# Fitting a helical minibinder to a Saprospira DUF7793 protein

The surface that this binder covers, on a DUF7793 domain-containing protein from Saprospira, is a helical face with exposed isoleucine and phenylalanine side chains. An asparagine-glycine loop lies at one end, and several arginines and an aspartate line the rim.

Target sequence: MEKELMITPIAKLWQLGPKLLRVEYLPVVTEIEKIDAHFALLTEHFGKELYMLVDIRQVRSANAKARRHIAKNNDVTAAAAIIVNNGPSAIIGNFFLRFDGPPFPAKLFTQEEKALNWLNKQN

Starting minibinder, 74 residues: SEKEKRDLKRMIKKFVADMEKYAKEAKDPKKAEKKIEGFKEVIEEQAKEAGLEEDKTYQKLMKRLNKVIEKLKQ

This is the structural model for those sequences.
């Protein structure tokens, strides 16, 4: 039985290793206050230099302000492998990497196993 | 599904608006054009997979995006 370790205002989290998290974003990511609370919780419980397996396949709304805020204010991430499927998540993920410019290594994947393999090589 | 098509159209509309704003503020029009053209290909691929190619709303959105690209070429 799979259970998430924690729910933040914008995501469900699972810990896969000491500095390796699986993060499944909730469908709507638009509120700056919730984003700040999310990263504060990550810092508090896991520290920094985290390797993130990020599943955005459920995201249906992530406005420009929220995306840029995540890119500029995510100081806990060492690298992110971002999982997308056909549909809104592919568009969101591609835009994020091309235009929002996160300051950490990040790459899109359609297969979770390949995303994890790449992420493990970053660590 | 029809819900998935509506969700995708809504997302495309938001990103077309974002690209219109990005292009107006771009300091390097040629670099902006290349970024937008690359992203247009992603939109087209997703629209094809979703069966939106003949959708009138989608076609209007892509016309808006093409105008952005044409302005950057000037």
């Amino acid at each position: 039985m799979e259970k998430e370790l924690m729910i933040t205002p914008i995501a469900k989290l699972w810990q896969l290793g000491p500095k390796l998290l699986r993060v499944e974003y909730l469908p709507v990511v638009t509120e700056i206050e919730k984003i700040d609370a999310h990263f504060a919780l990550l810092t508090e419980h896991f520290g920094k230099e985290l390797y993130m397996l990020v599943d955005i396949r459920q995201v249906r709304s992530a406005n420009a302000k929220a995306r840029r805020h995540i890119a500029k204010n995510n100081d806990v991430t060492a690298a992110a492998a971002i999982i997308v499927n056909n549909g809104p998540s592919a568009i969101i993920g591609n835009f994020f990497l091309r235009f929002d410019g996160p300051p950490f290594p990040a790459k899109l994947f359609t297969q979770e196993e390949k995303a994890l393999n790449w992420l493990n090589k970053q660590n | 599904s029809e819900k998935e098509k509506r969700d995708l159209k809504r997302m495309i509309k938001k990103f077309v608006a974002d690209m219109e704003k990005y292009a107006k503020e771009a300091k390097d029009p040629k670099k902006a054009e290349k970024k937008i053209e690359g992203f247009k290909e992603v939109i087209e691929e997703q629209a094809k997979e979703a069966g939106l190619e003949e959708d009138k709303t989608y076609q209007k959105l892509m016309k808006r995006l093409n105008k952005v690209i044409e302005k950057l070429k000037q």

All structures and binding outcomes described here are computed, and none has been measured in the laboratory.

Two binder helices meet this surface. The first runs from target Gly87 and Pro88 past Phe95 to Phe99, and the second returns past target Asn94 to Asn86. Each trial edits the baseline, meaning the best design so far, and is compared with it. Edits carry forward only when predicted binding improves.

## The hydrophobic face and its edges

What happens with valine in place of Ile36 and tryptophan in place of Phe39 on the binder's second helix? Predicted binding is greatly reduced. In the baseline, Ile36 touches target Phe99, while Phe39 sits among target Ile91, Asn94, Phe95, Arg98 and Phe99. The variant cannot be placed reliably on the target. Tryptophan may be too bulky for this site, though the shorter valine could also contribute.

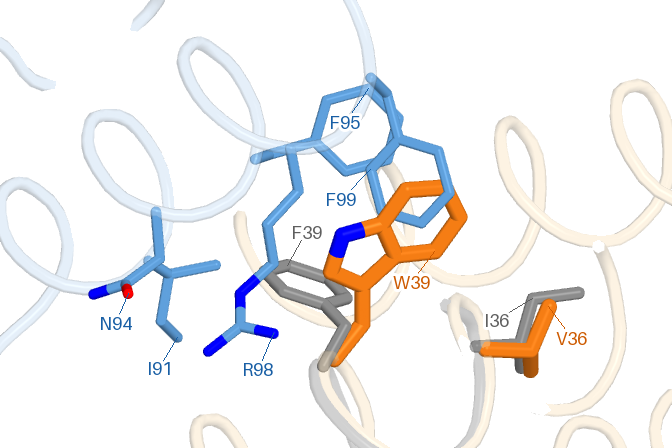
Tryptophan in place of Phe39 and valine in place of Ile36 are overlaid on the baseline pose, with old side chains gray, new ones orange, and target residues including Phe95 and Phe99 blue. Dashes in these pictures mark polar contacts in a single prediction; the discussion ignores those that don't recur across predictions.

How does the binder fare with only methionine in place of Phe39? Predicted binding is improved, and Met39 joins the baseline. It keeps the ring's target neighbours except Arg98, while binder Met11 gains contact with target Ile91 and binder Met19 with target Phe95. A flexible, nonpolar chain may let the first helix settle closer.

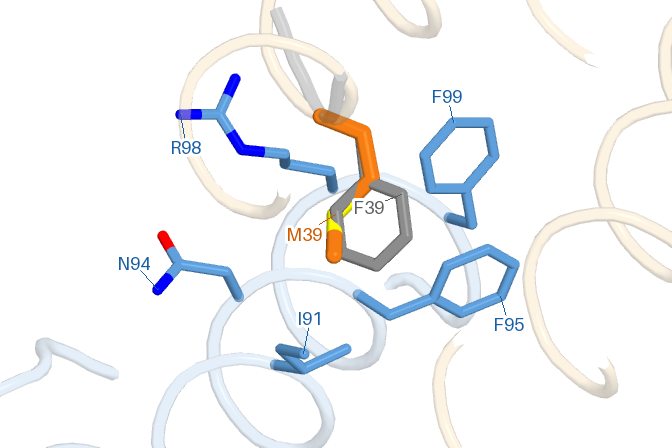
Methionine in place of Phe39 is shown with target Ile91, Asn94, Phe95, Arg98 and Phe99.

What about tyrosine in place of Asp7 and isoleucine in place of Tyr22 on the first helix? The pair sharply reduces predicted binding. Binder Asp7 only grazes target Arg60 and Pro88, whereas Tyr22 rests against target Phe99. No dependable bound structure emerges for the variant. Isoleucine may fall short of Phe99, but the two edits cannot be separated here.

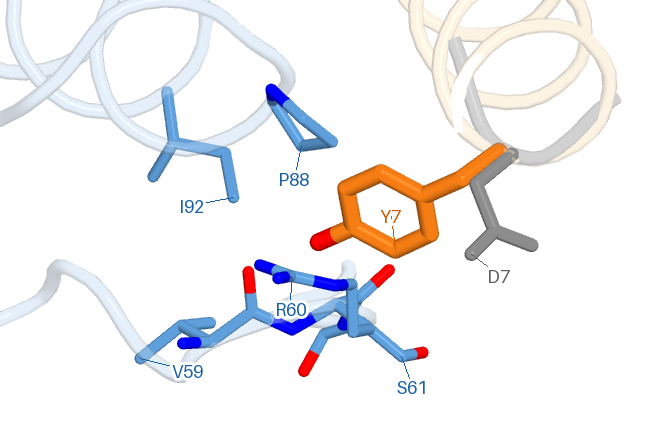
Tyrosine in place of Asp7 is overlaid on the baseline pose near target Arg60, Pro88 and Ile92.

Does phenylalanine in place of binder Leu8 make a difference? Predicted binding is essentially unchanged, so leucine stays. Either side chain lies against target Gly87, Pro88 and Ile91, and binder Met39 regains contact with target Arg98. The ring apparently adds little on a patch that leucine already covers.

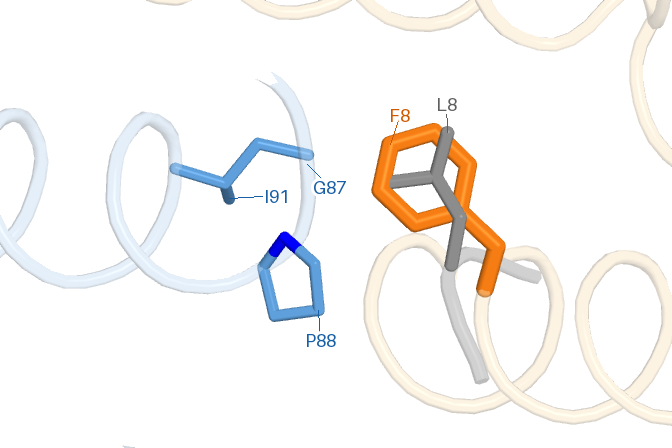
Phenylalanine in place of Leu8 appears beside target Gly87, Pro88 and Ile91.

What follows from glutamate in place of binder Asp7? This leaves predicted binding about the same, and aspartate remains. The longer acid forms a salt bridge with target Arg60, which Asp7 hardly reaches, while binder Leu8 loses contact with target Pro88. Salt bridges at an exposed edge often yield little, because water already stabilises both charges.

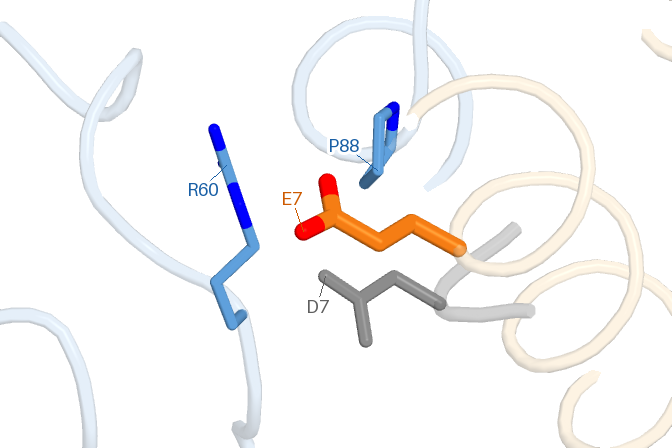
Glutamate in place of Asp7 is shown with target Arg60 and Pro88.

## The Asn86 loop and the adjoining helix

What is the effect of valine in place of Tyr22 with arginine in place of Gln46? Predicted binding is strongly reduced, and the binder's placement becomes uncertain. Binder Gln46 hydrogen-bonds to target Asn86 and the backbone of Gly87 while lying against Ala90 and Ile91. Arginine is longer and its side chain cannot accept hydrogen bonds, so it may fit this loop poorly. Valine may also give up the contact with target Phe99.

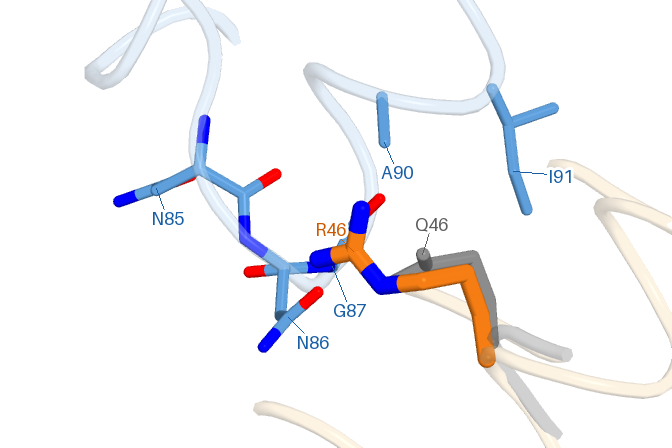
Arginine in place of Gln46 is overlaid on the baseline pose near target Asn86, Gly87 and Ile91.

And tyrosine in place of binder Gln46, by itself? Predicted binding is again greatly reduced, with no trustworthy model of the complex. This trial isolates position 46, and it suggests that a rigid phenol cannot reproduce the amide's hydrogen bonds to target Asn86 and Gly87.

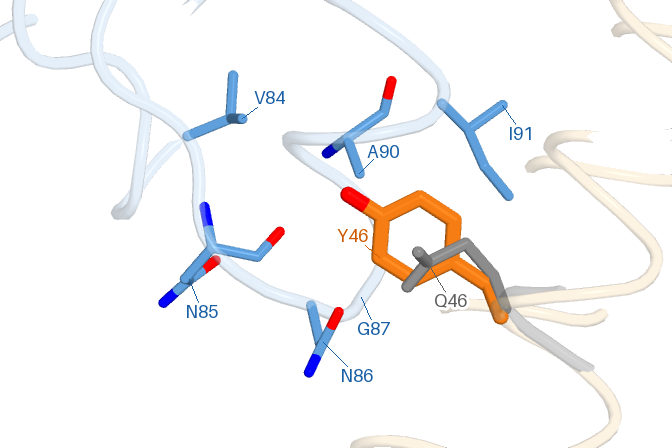
Tyrosine in place of Gln46 is overlaid on the baseline pose beside target Asn86, Gly87 and Ala90.

What comes of glycine in place of Phe15 and histidine in place of Glu49? Predicted binding is greatly improved, and both edits carry forward. Binder Phe15 contacts target Arg67, Ile91, Ile92 and Phe95, whereas glycine only brushes Phe95. Binder His49 keeps the glutamate's contact with target Asn86 and adds a hydrogen bond to it, while binder Leu8 leaves target Pro88. The new bond may help, and removing the ring may relieve crowding, but neither edit can be credited alone.

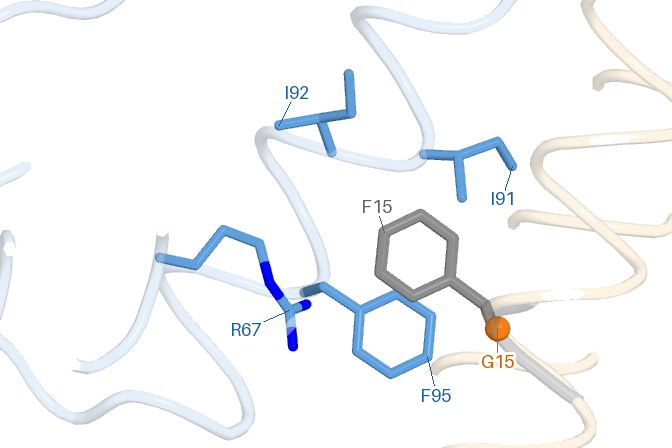
Glycine in place of Phe15 is shown with target Arg67, Ile91, Ile92 and Phe95.

How does this baseline respond to tryptophan in place of Gln46? There is a large reduction in predicted binding. The indole spreads over target Asn85, Asn86, Gly87 and Ala90, but loses glutamine's hydrogen bonds and its contact with Ile91. New contacts from binder Leu8 to target Pro88 and binder Met11 to target Arg60 do not compensate. The loop seems to need a polar partner more than broad coverage.

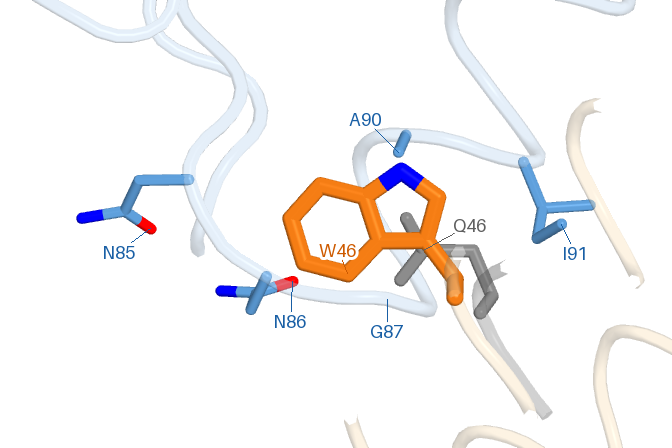
Tryptophan in place of Gln46 appears with target Asn85, Asn86, Gly87, Ala90 and Ile91.

## Along the face, from Asp100 to Asn86

What do valine in place of Met11 and arginine in place of Tyr22 bring? Together they improve predicted binding and enter the baseline. Binder Val11 keeps target Ile91 and Ile92 but releases Pro88. Binder Arg22 lies against target Phe99, as tyrosine does, and adds a hydrogen bond to its backbone and a salt bridge to target Asp100. These may outweigh repulsion from nearby target Arg67 and Arg68, although valine's share is unknown. Binder Ile12 also reaches target Ile91, and binder Met39 reaches target Arg98.

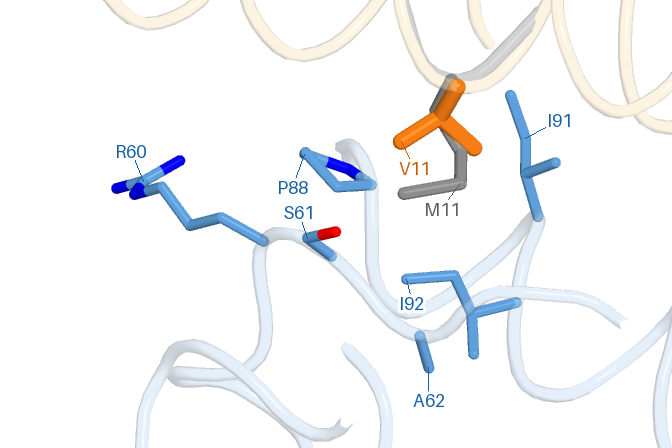
Valine in place of Met11 is shown near target Pro88, Ile91 and Ile92.

What if the binder has phenylalanine in place of Met39 and glutamate in place of Gln46? Predicted binding is much reduced, and no reliable arrangement is found. The first edit reverses an earlier gain on the hydrophobic face. The second keeps glutamine's shape but trades its hydrogen-bond donor for a charge beside target Asn86 and Gly87. Either could account for the loss.

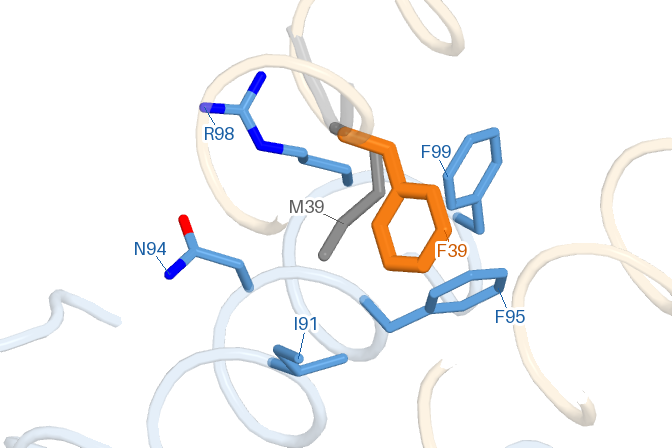
Phenylalanine in place of Met39 is overlaid on the baseline pose among target Ile91, Phe95 and Phe99.

How do leucine in place of Val11 and glutamine in place of Met39 compare with the baseline? They severely reduce predicted binding, leaving the new contacts unknown. Glutamine is close to methionine in length, but would bring a polar amide against target Ile91, Phe95 and Phe99. Burying it is a plausible cost, though leucine might also fit less well than valine beside target Ile91 and Ile92.

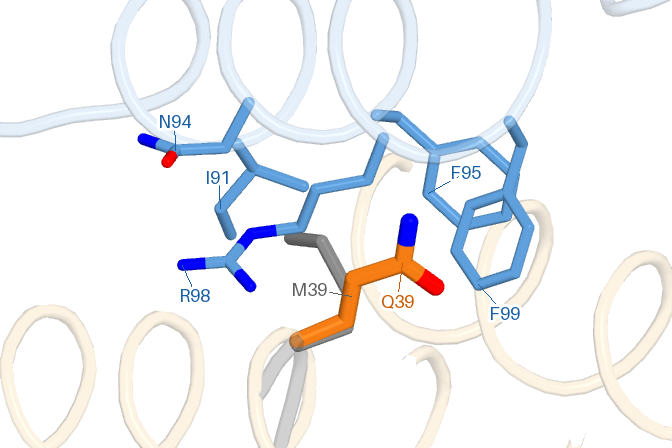
Glutamine in place of Met39 is overlaid on the baseline pose near target Ile91, Asn94 and Phe95.

What results from aspartate in place of Gln46 and glutamate in place of His49? Predicted binding is reduced by a wide margin. Binder Asp46 still bonds to the backbone of target Gly87 but no longer reaches Asn86, Ala90 or Ile91. Binder Glu49 touches target Asn86 without a hydrogen bond, and packing around target Ile91 and Ile92 rearranges. Losing the bonds to Asn86 from both positions is a likely cause.

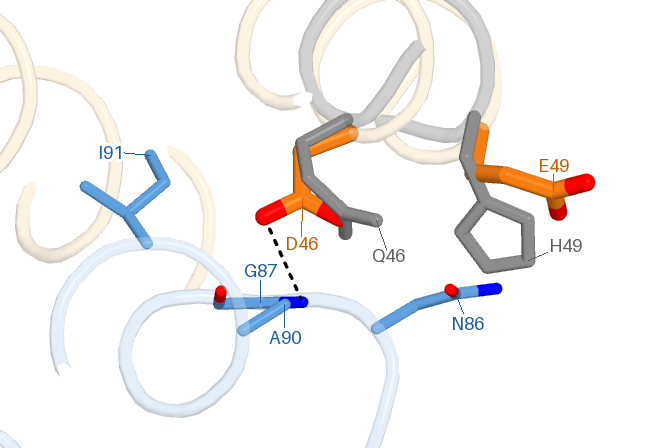
Aspartate in place of Gln46 and glutamate in place of His49 appear with target Asn86, Gly87, Ala90 and Ile91.

## The arginine rim and the surface it borders

Do glutamate in place of Asp7 and glutamate in place of Lys35 alter the picture? Predicted binding is practically unchanged, and neither edit is kept. In this baseline, binder Asp7 already pairs with target Arg60, as Glu7 does. Binder Glu35 retains lysine's contact with target Phe99 and adds a salt bridge to target Arg98, with no evident net benefit.

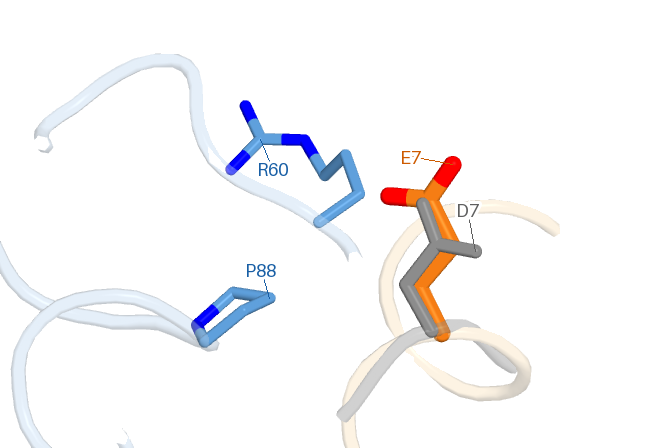
Glutamate in place of Asp7 appears beside target Arg60 and Pro88.

What about isoleucine in place of Asp18 with glutamine in place of Lys35? Predicted binding is reduced. Binder Ile18 keeps target Phe95 and reaches Ala64, but gives up the salt bridge to target Arg67. Binder Gln35 stays on target Phe99 and bonds to the backbone of Arg98. The lost charge pair is the likelier cost, perhaps because Asp18 also offsets repulsion between target Arg67 and binder Arg22.

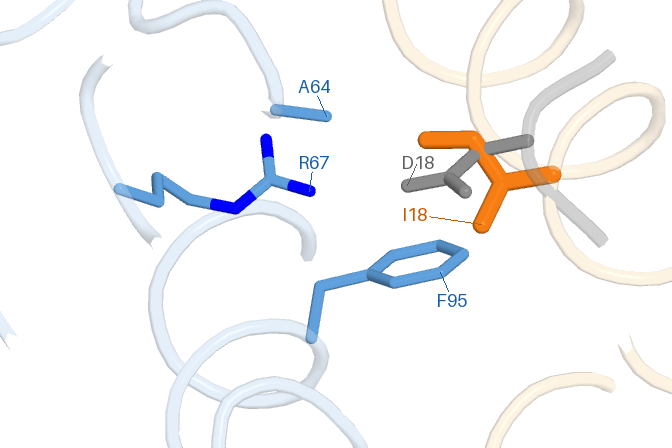
Isoleucine in place of Asp18 is shown with target Ala64, Arg67 and Phe95.

How does the first helix take tryptophan in place of Leu8 and methionine in place of Gly15? The combination reduces predicted binding. Binder Trp8 keeps target Gly87 and Ile91 and adds Pro88, while Met15 reaches target Arg67, Ile92 and Phe95. These added contacts do not explain the loss, although crowding at position 15 would agree with the gain seen when its phenylalanine is removed.

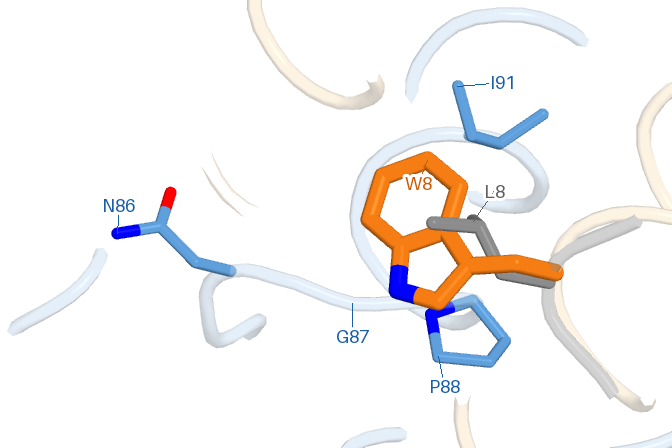
Tryptophan in place of Leu8 appears with target Asn86, Gly87, Pro88 and Ile91.

What happens with leucine in place of Asp7 and phenylalanine in place of Met39? Predicted binding is steeply reduced. Binder Leu7 touches target Arg60 and Pro88 but cannot form the salt bridge. Phe39 has the same target neighbours as methionine, yet binder Val11 loses target Ile92. The ring may prop the first helix away, with the lost charge possibly adding to the cost.

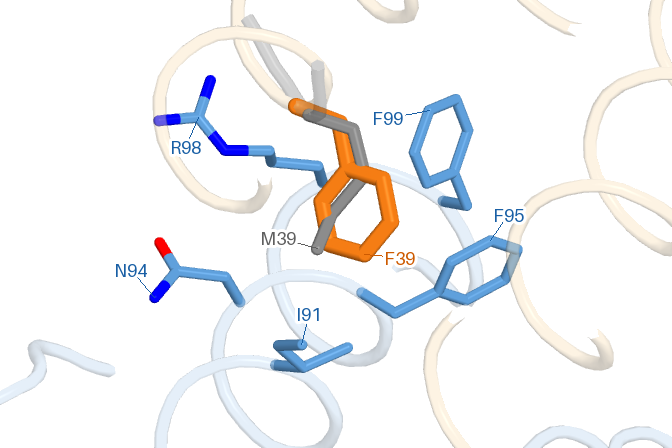
Phenylalanine in place of Met39 is shown with target Ile91, Asn94, Phe95, Arg98 and Phe99.

And leucine in place of Asp7 together with tyrosine in place of Gln46? Here predicted binding is reduced. The salt bridge to target Arg60 goes again, and binder Tyr46 lies against target Asn86, Ala90 and Ile91 without hydrogen bonds. Binder Leu8 and Ile12 lose target Ile91, and binder His49 loses its packing against target Asn86. Tyrosine can be accommodated in this design, but appears a poor substitute for the amide.

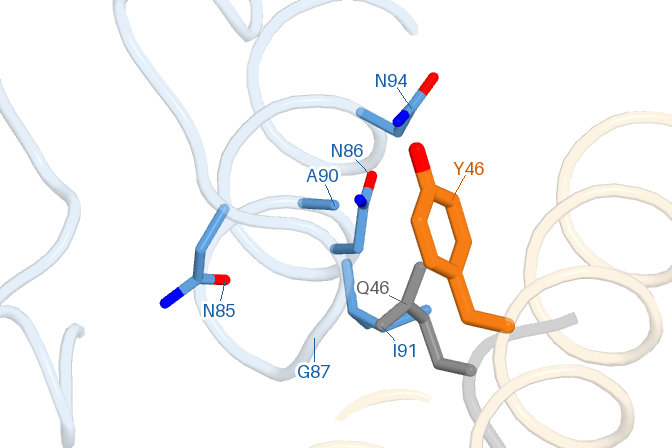
Tyrosine in place of Gln46 appears near target Asn86, Gly87, Ala90 and Ile91.

What is the effect of tyrosine in place of Lys3 and lysine in place of Met19? Predicted binding is greatly reduced, and the complex cannot be modelled with confidence. Binder Lys3 sits near the like charge of target Arg60, so replacing it seems unlikely to hurt. Binder Met19 covers target Phe95 and Phe99, making a buried charge there the more probable cause.

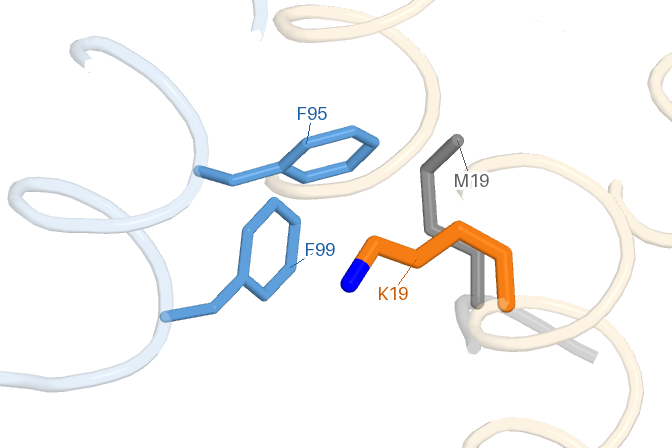
Lysine in place of Met19 is overlaid on the baseline pose beside target Phe95 and Phe99.

## The whole interface

The best design of the series differs from the start by Val11, Gly15, Arg22, Met39 and His49. Its predicted binding is greatly improved, and its interface is modelled with confidence.

Its sequence: SEKEKRDLKRVIKKGVADMEKRAKEAKDPKKAEKKIEGMKEVIEEQAKHAGLEEDKTYQKLMKRLNKVIEKLKQ

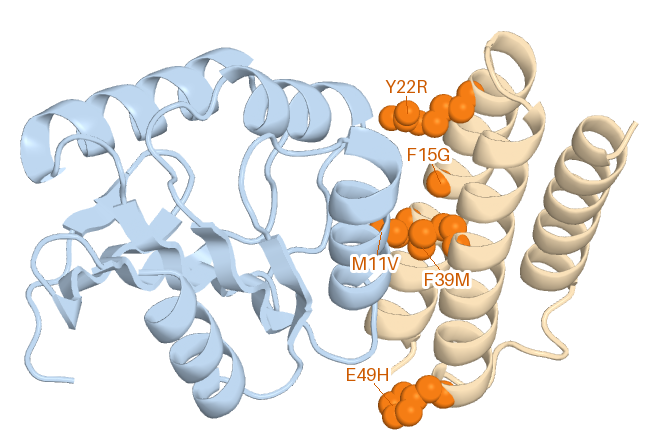
The final complex has the target in pale blue and the binder in pale orange, with side chains that differ from the start as orange spheres.

On the target's Ile91, Phe95 and Phe99 face, the predictions favor nonpolar side chains of moderate bulk. Methionine at binder position 39 is the clearest case, accompanied by Leu8, Val11, Ile12, Met19 and Ile36. At the target's Asn86 and Gly87 loop they favor glutamine at binder position 46, since every variant replacing it has reduced predicted binding.

From paired edits, and so less certainly, they favor glycine at binder position 15, a hydrogen-bonding histidine at 49, arginine at 22 reaching target Asp100, and acids at 7 and 18 facing target Arg60 and Arg67. Extra salt bridges at the rim bring no clear predicted gain by themselves. The predictions argue against aromatic rings or a polar amide at binder position 39, a charge at 19, short branched side chains at 22, and bulky or charged replacements for Gln46.